Design review of a nanobody against a Pedobacter carboxypeptidase family protein

The target is a carboxypeptidase family protein from Pedobacter, and the sequence used here may be a single domain of it.

Target sequence: MKTLKTTIAGLTVISLTLFAFTQIKKGGIRGRITPVEGVQEIQVISGKDTLRLAAGNGNFQFNNLKAGTYKVWIKTNLPYKEYTLQEVPVIDSATTDIGQIKLLQN

Starting nanobody (VHH): EVQLVESGGGLVQAGGSLRLSCAASGFTFSSYGMGWYRQAPGKQRVVVASIGSNGIKLYSNSVKGRFTISRDNAKNTVYLQMNSLKPEDTAVYYCAKGKGGNVGYGVEDMDYWGQGTQVTVSS

Backbone model:
């Protein structure tokens, strides 16, 4: 399931819009994975919610994540080992950078 | 006893850079998260950036892309590189020690604070 990416370009003077909307600025997770050819898919998981991205050039960013604690799971191509990072916090209006992950081979 | 000593604040023009340092002592530095928080006059102290013992970093979106937190466990020091400074970055910046190893994000995640260093960004 892809991240909700809709960005409303209209100016944010929606004062009569939901007060909660202007106060609910979700968080994100970003990182970098090497080597790129080892990455099949990156998942961020909180409870039953799962968001997926392909790695592209090895840099990734999930936006619009609800606040909570996430597992980051890097699904890999052989011969690289899968990687899991537990307890990644996400808070509103902030981005969690898990840094560079260097995949190991079996 | 835990001590956190900030340095590197000052007056800088908009667009400029500053590097804050926080020298830590009195605890096993490498086992704990560290953070930079700021407080503007009349406002609450809020997270700017934090870094866990495992190297995971958290940035307020208002500073993401402009500020970089880092730590040097050999020197018991946490840093904040602040680039592309804006007048709204003007605040007292505080170094903080986390209660545990994870990145912190609320003031309640921190148990010790430095005295603060003033950063003033003029337009």
């Amino acid at each position: 399931m892809k991240t909700l990416k809709t960005t409303i370009a209209g100016l944010t003077v929606i004062s009569l819009t939901l007060f909660a909307f202007t106060q609910i600025k979700k968080g994100g997770i970003r990182g970098r994975i090497t080597p790129v050819e080892g990455v099949q898919e990156i998942q961020v998981i909180s409870g039953k919610d799962t968001l997926r991205l392909a790695a592209g050039n090895g840099n990734f960013q999930f936006n619009n994540l609800k606040a909570g604690t996430y597992k980051v799971w890097i699904k890999t191509n052989l011969p690289y080992k899968e990687y899991t990072l537990q307890e990644v916090p996400v808070i509103d209006s902030a981005t969690t950078d898990i840094g560079q992950i260097k995949l190991l081979q079996n | 006893e835990v001590q956190l000593v900030e340095s590197g604040g000052g007056l800088v023009q908009a667009g400029g850079s500053l590097r804050l340092s926080c020298a830590a002592s009195g605890f096993t530095f490498s086992s704990y998260g560290m953070g930079w928080y700021r407080q503007a006059p009349g406002k609450q102290r809020v997270v700017v950036a934090s870094i866990g013992s495992n190297g995971i970093k958290l940035y307020s979106n208002s500073v993401k892309g402009r500020f970089t937190i880092s730590r040097d466990n050999a020197k018991n020091t946490v840093y904040l590189q602040m680039n592309s400074l804006k007048p709204e970055d003007t605040a007292v910046y505080y170094c903080a020690k986390g209660k545990g190893g994870n990145v912190g994000y609320g003031v309640e995640d921190m148990d010790y604070w430095g005295q603060g260093t003033q950063v003033t960004v003029s337009s």

The site comprises target strand residues Q61, L85, P89 and A94 through I98, with loop residues K26, E87, I91 and S93. Numbering is sequential along each chain and follows no antibody scheme. All structures and binding outcomes here are computed, and none has been measured.

In the starting design, binder K57 and Y59 in CDR2 form backbone-to-backbone hydrogen bonds with target D97 and T95. Framework N61 does the same with target S93, and both N61 and binder K64 hydrogen-bond to target T95. Among the binder's side chains, I56 rests on target I98, L58 on I91 and A94, and the CDR3 residues V103 and Y105 on P89 and I91, respectively. All mutations are in the binder, and each round is compared with the working design, the best one so far.

Round 1, L58F/Y59I, is predicted to be strongly deleterious. The variant has no reliable pose to compare with the original packing of L58 and backbone bond of Y59. A larger ring at 58 may crowd target I91 and A94, but the two mutations cannot be separated here.

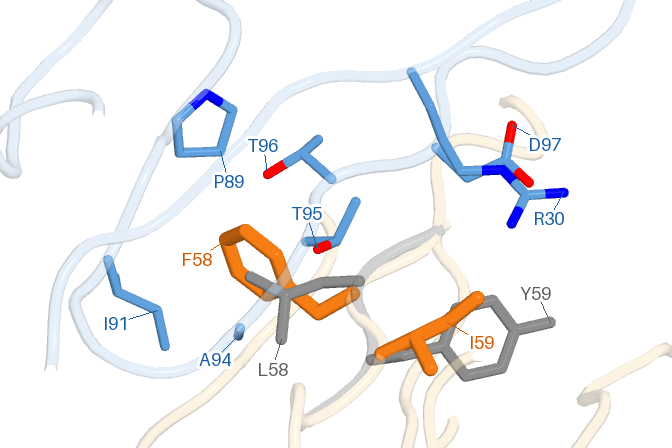
L58F/Y59I near target I91, A94 and T95, with old side chains in gray, new ones in orange and target residues in blue. Throughout, dashed lines are the polar contacts of just the one model drawn; the text follows the consensus of the predictions, so the two can differ.

Round 2 tries I56->R/Y105->F, and computed binding goes down sharply. No dependable placement emerges. One mutation puts a charge where isoleucine met the nonpolar target I98, and the other removes a hydroxyl beside target I91. Either could be responsible, and the starting design stays.

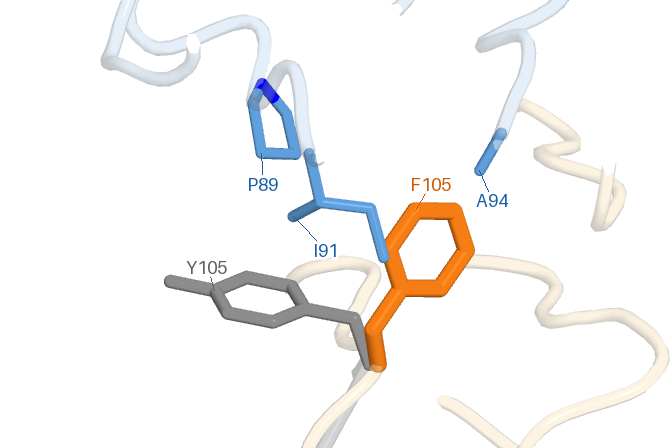
Y105->F laid onto the earlier design's pose, with target P89, I91 and A94.

In round 3, L58->I/Y105->F gives a better predicted binder. Position 58 keeps target I91 and trades A94 for T96, while F105 adds target A94 to its contact with I91. The pair may share this nonpolar surface more effectively, though neither earns the credit alone. Since F105 is tolerated here, R56 becomes the likelier problem in round 2. Both mutations enter the working design.

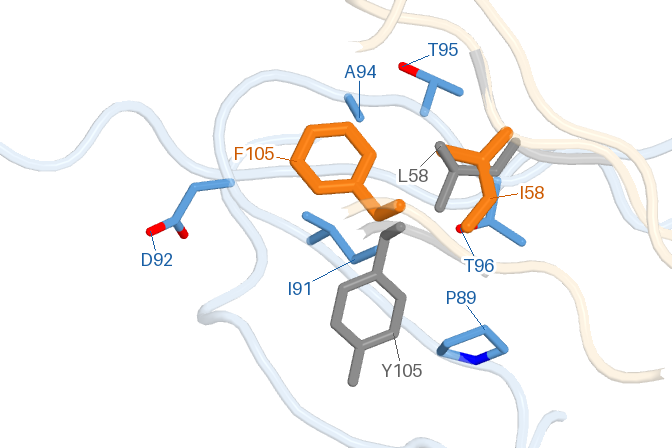
L58->I/Y105->F with target I91, A94 and T96.

Round 4, F105->I, is predicted to be neutral. Isoleucine keeps the contact with target I91 and gives up A94, which suggests that an aromatic ring is not essential here. The working design retains F105.

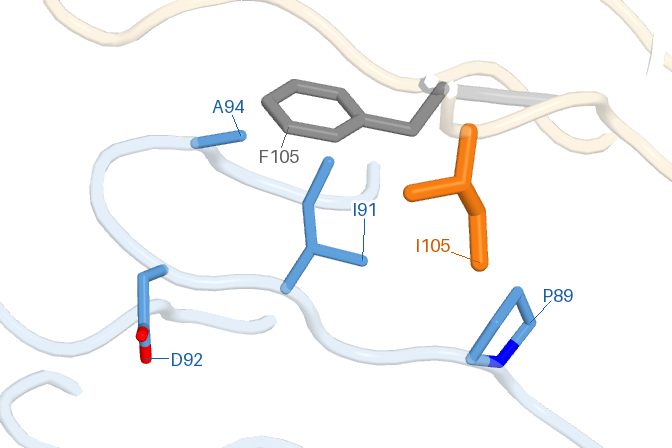
F105->I with target P89, I91 and A94.

K57->T, in round 5, is computed to be unfavorable. The backbone bond to target D97 survives, but binder F105 loses its contact with target A94. Lysine may also offer an attraction to the acidic D97 that threonine cannot, although no salt bridge is seen. K57 stays.

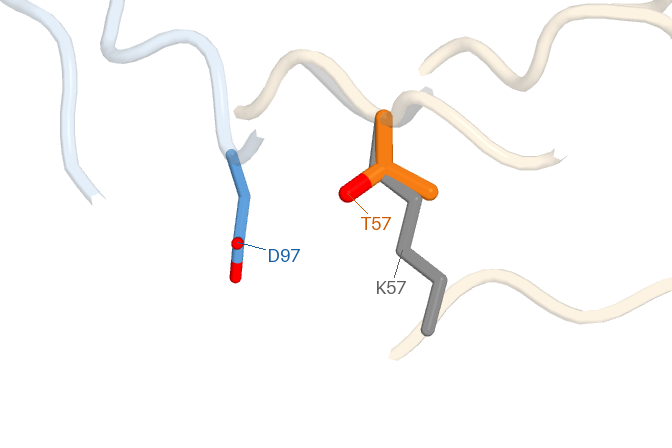
K57->T beside target D97.

Round 6 makes I56->L, and computed binding is essentially unchanged. In the working design, I56 now only grazes target L85, T96 and D97, whereas leucine settles against target I98. That contact brings no clear gain, and the mutation is not kept.

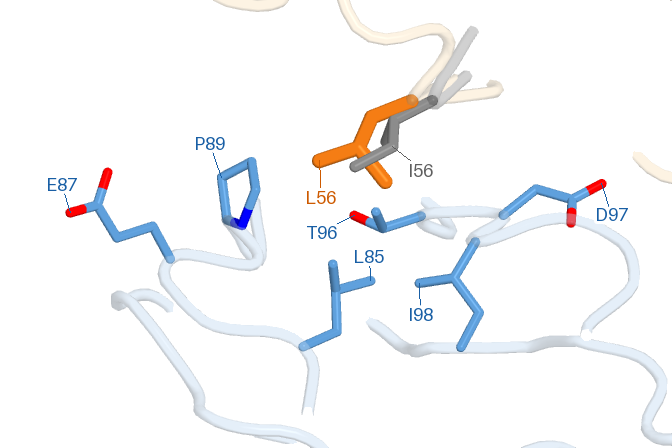
I56->L with target L85, T96, D97 and I98.

In round 7, F105->L is predicted to improve binding. Phenylalanine lay against target I91 and A94, while leucine sits against P89 and I91. Isoleucine is the same size but did not engage P89 and was neutral, so the benefit probably comes from shape, with leucine branching farther from the backbone. L105 is carried forward.

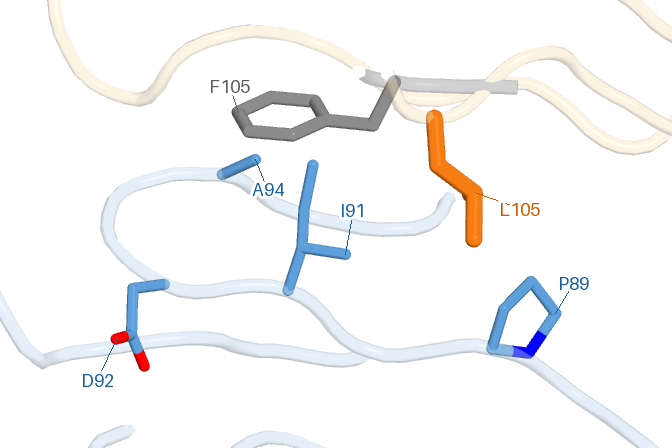
F105->L with target P89, I91 and A94.

Round 8, K57->L, yields a poorer predicted binder. Leucine preserves the backbone bond to target D97 and even adds packing against that residue. A nonpolar group is a poor partner for a carboxylate, however, and as with threonine the lost positive charge is a plausible cost. K57 is retained.

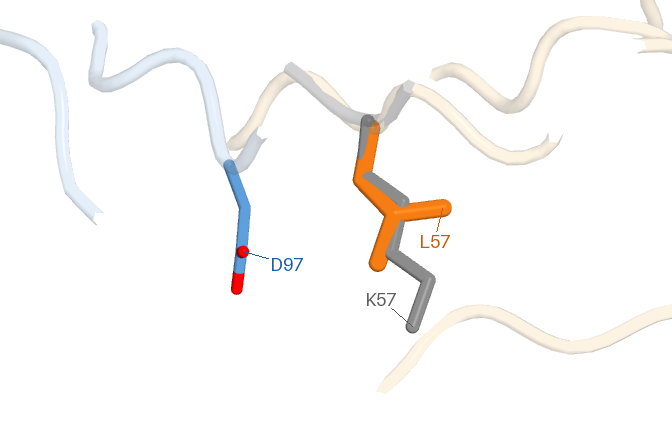
K57->L beside target D97.

With I58->F in round 9, computed binding goes down steeply. Isoleucine fitted against target I91 and T96, but the variant cannot be placed with confidence. The ring is probably too bulky so close to the paired backbones, which could also account for round 1. I58 stays.

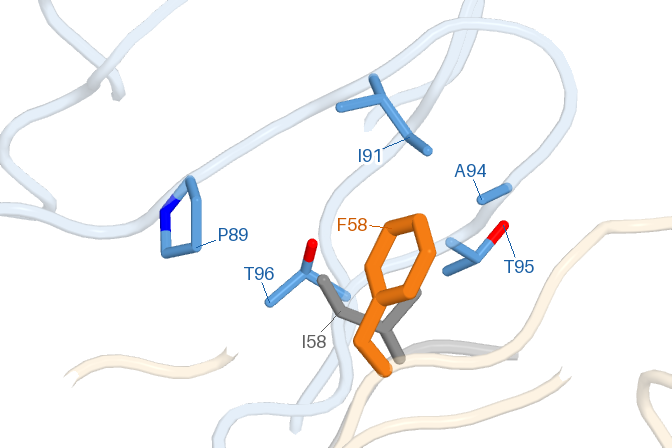
I58->F with target I91, A94 and T96.

Round 10 combines Y59->L/V103->M and is predicted to be neutral. L59 keeps the backbone bond to target T95, and M103 reaches target E87, where valine only brushed P89. Elsewhere, binder V47 gains target I91 and binder I58 gains P89, while binder N61 loses its bond to the T95 backbone and L105 loses I91. The gains and losses appear to cancel, and neither mutation is adopted.

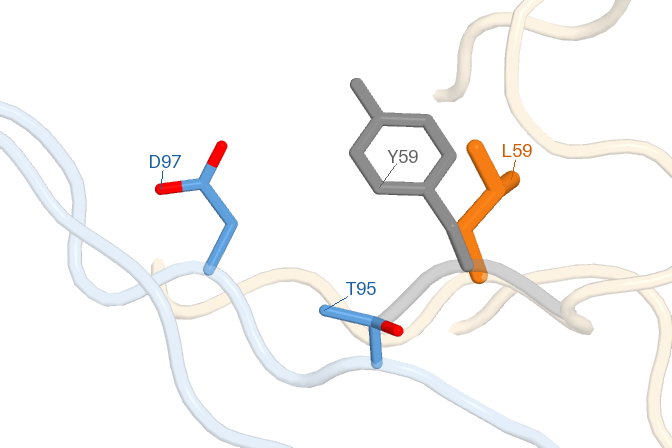
Y59->L with target T95 and D97.

I56->K, in round 11, is computed to be highly unfavorable. I56 had only glancing contact with target L85, T96 and D97, yet the variant has no reliable pose. Those contacts do not explain so large an effect. Taken with the arginine and leucine results, it suggests that this position accepts aliphatic side chains and resists long, positively charged ones. I56 is kept.

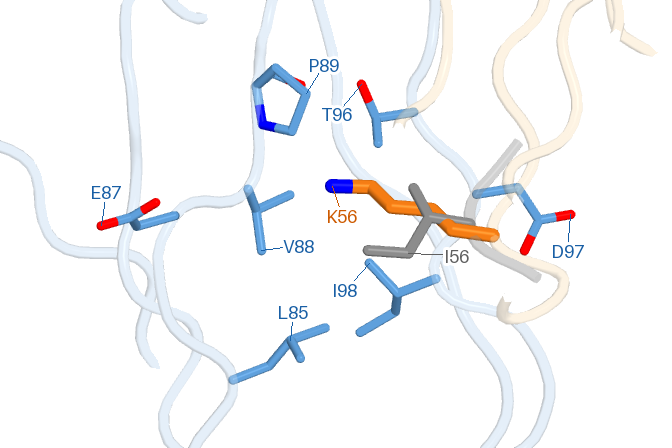
I56->K laid onto the earlier design's pose, with target L85, T96, D97 and I98.

Round 12 introduces K57->Y, which is predicted to impair binding severely. Lysine paired its backbone with target D97, whereas tyrosine leaves the whole placement uncertain. The charge is lost again, and the bulky ring may add a steric penalty. The working design is unchanged.

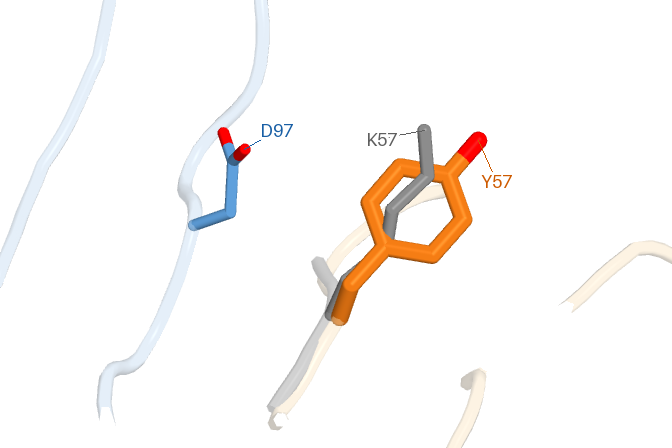
K57->Y beside target D97.

In round 13, Y59->P makes a far poorer predicted binder. No convincing complex is found. Proline lacks an amide hydrogen and restricts the backbone, so it probably disrupts the pairing that Y59 made with target T95. Y59 stays.

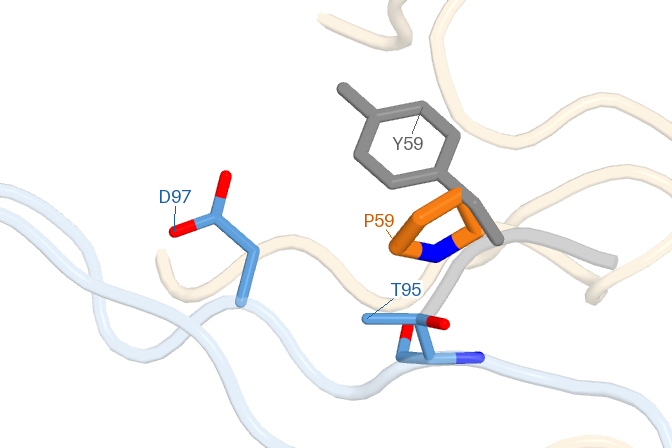
Y59->P laid onto the earlier design's pose, with target T95 and D97.

Round 14, I58->N/Y59->H, is predicted to be strongly deleterious. The pose again becomes unreliable. Asparagine puts a polar amide where isoleucine met target I91 and T96, a plausible cost, but histidine opposite target T95 may contribute too. Neither is kept.

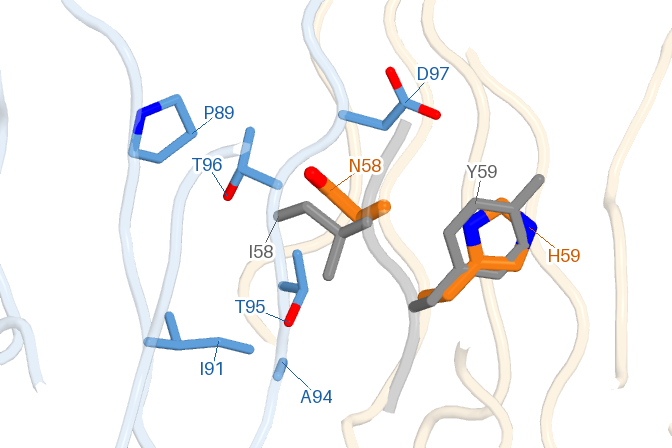
I58->N/Y59->H laid onto the earlier design's pose, with target I91, T95 and T96.

Round 15 makes N102->R, and computed binding goes up. Asparagine had no consistent contact with the target, while arginine just reaches target E87. Attraction between opposite charges is a reasonable explanation, though the contact is too light to call a salt bridge. R102 joins the working design.

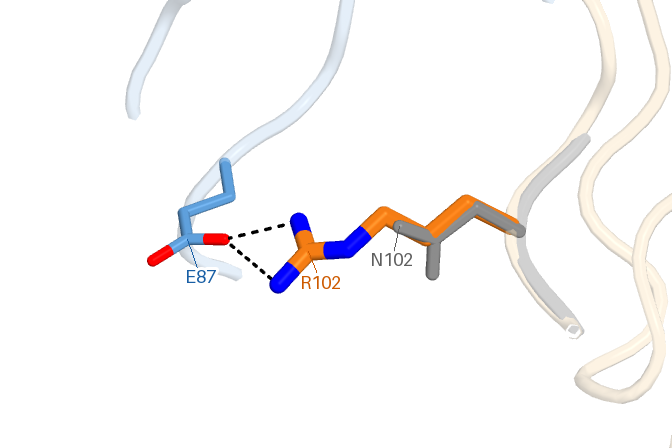
N102->R beside target E87.

Y59->T/R102->G, in round 16, is computed to be very unfavorable. T59 keeps the backbone bond to target T95, and G102 loses the light contact with target E87. Removing the charge, loosening CDR3 with glycine or losing the tyrosine ring could each matter, and the contacts do not settle which. The working design keeps Y59 and R102.

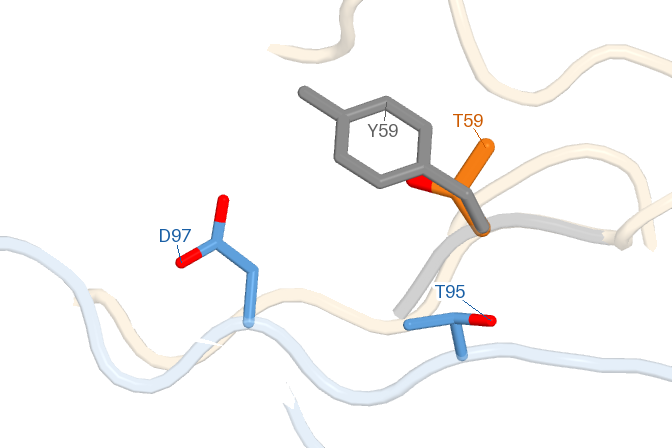
Y59->T with target T95 and D97.

The best design overall comes from round 15 and carries L58->I/N102->R/Y105->L. It is a far better predicted binder than the starting nanobody, although its interface is modelled with only moderate confidence.

Final sequence: EVQLVESGGGLVQAGGSLRLSCAASGFTFSSYGMGWYRQAPGKQRVVVASIGSNGIKIYSNSVKGRFTISRDNAKNTVYLQMNSLKPEDTAVYYCAKGKGGRVGLGVEDMDYWGQGTQVTVSS

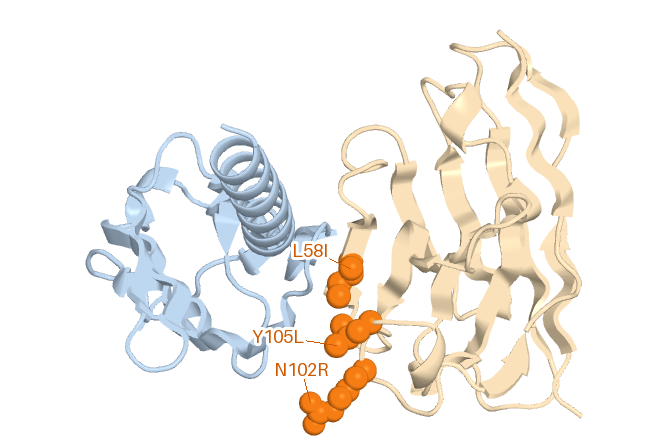
The whole final complex, with the target in pale blue, the binder in pale orange and the side chains that differ from the start as orange spheres.

Against this target, the predictions favor a binder that pairs its backbone along the stretch from target S93 to D97. Binder K57, Y59 and N61 supply that pairing, and N61 and K64, neither of which was varied, add hydrogen bonds to target T95. Beside the pairing, medium-sized aliphatic side chains are favored: in the final model binder I58 meets target T96, V103 meets P89, and L105 spans P89 and I91. Positive charge is favored at binder 57 and 102, probably because target D97 and E87 lie nearby.

Binder position 56 accepts isoleucine or leucine. Tyrosine remains the safest choice at 59, with leucine tolerated when paired with M103. The predictions argue against positive charge at 56, replacing the lysine at 57, phenylalanine at 58 and proline at 59. They also caution against a polar residue at 58 and glycine at 102, though each was tried only alongside another mutation.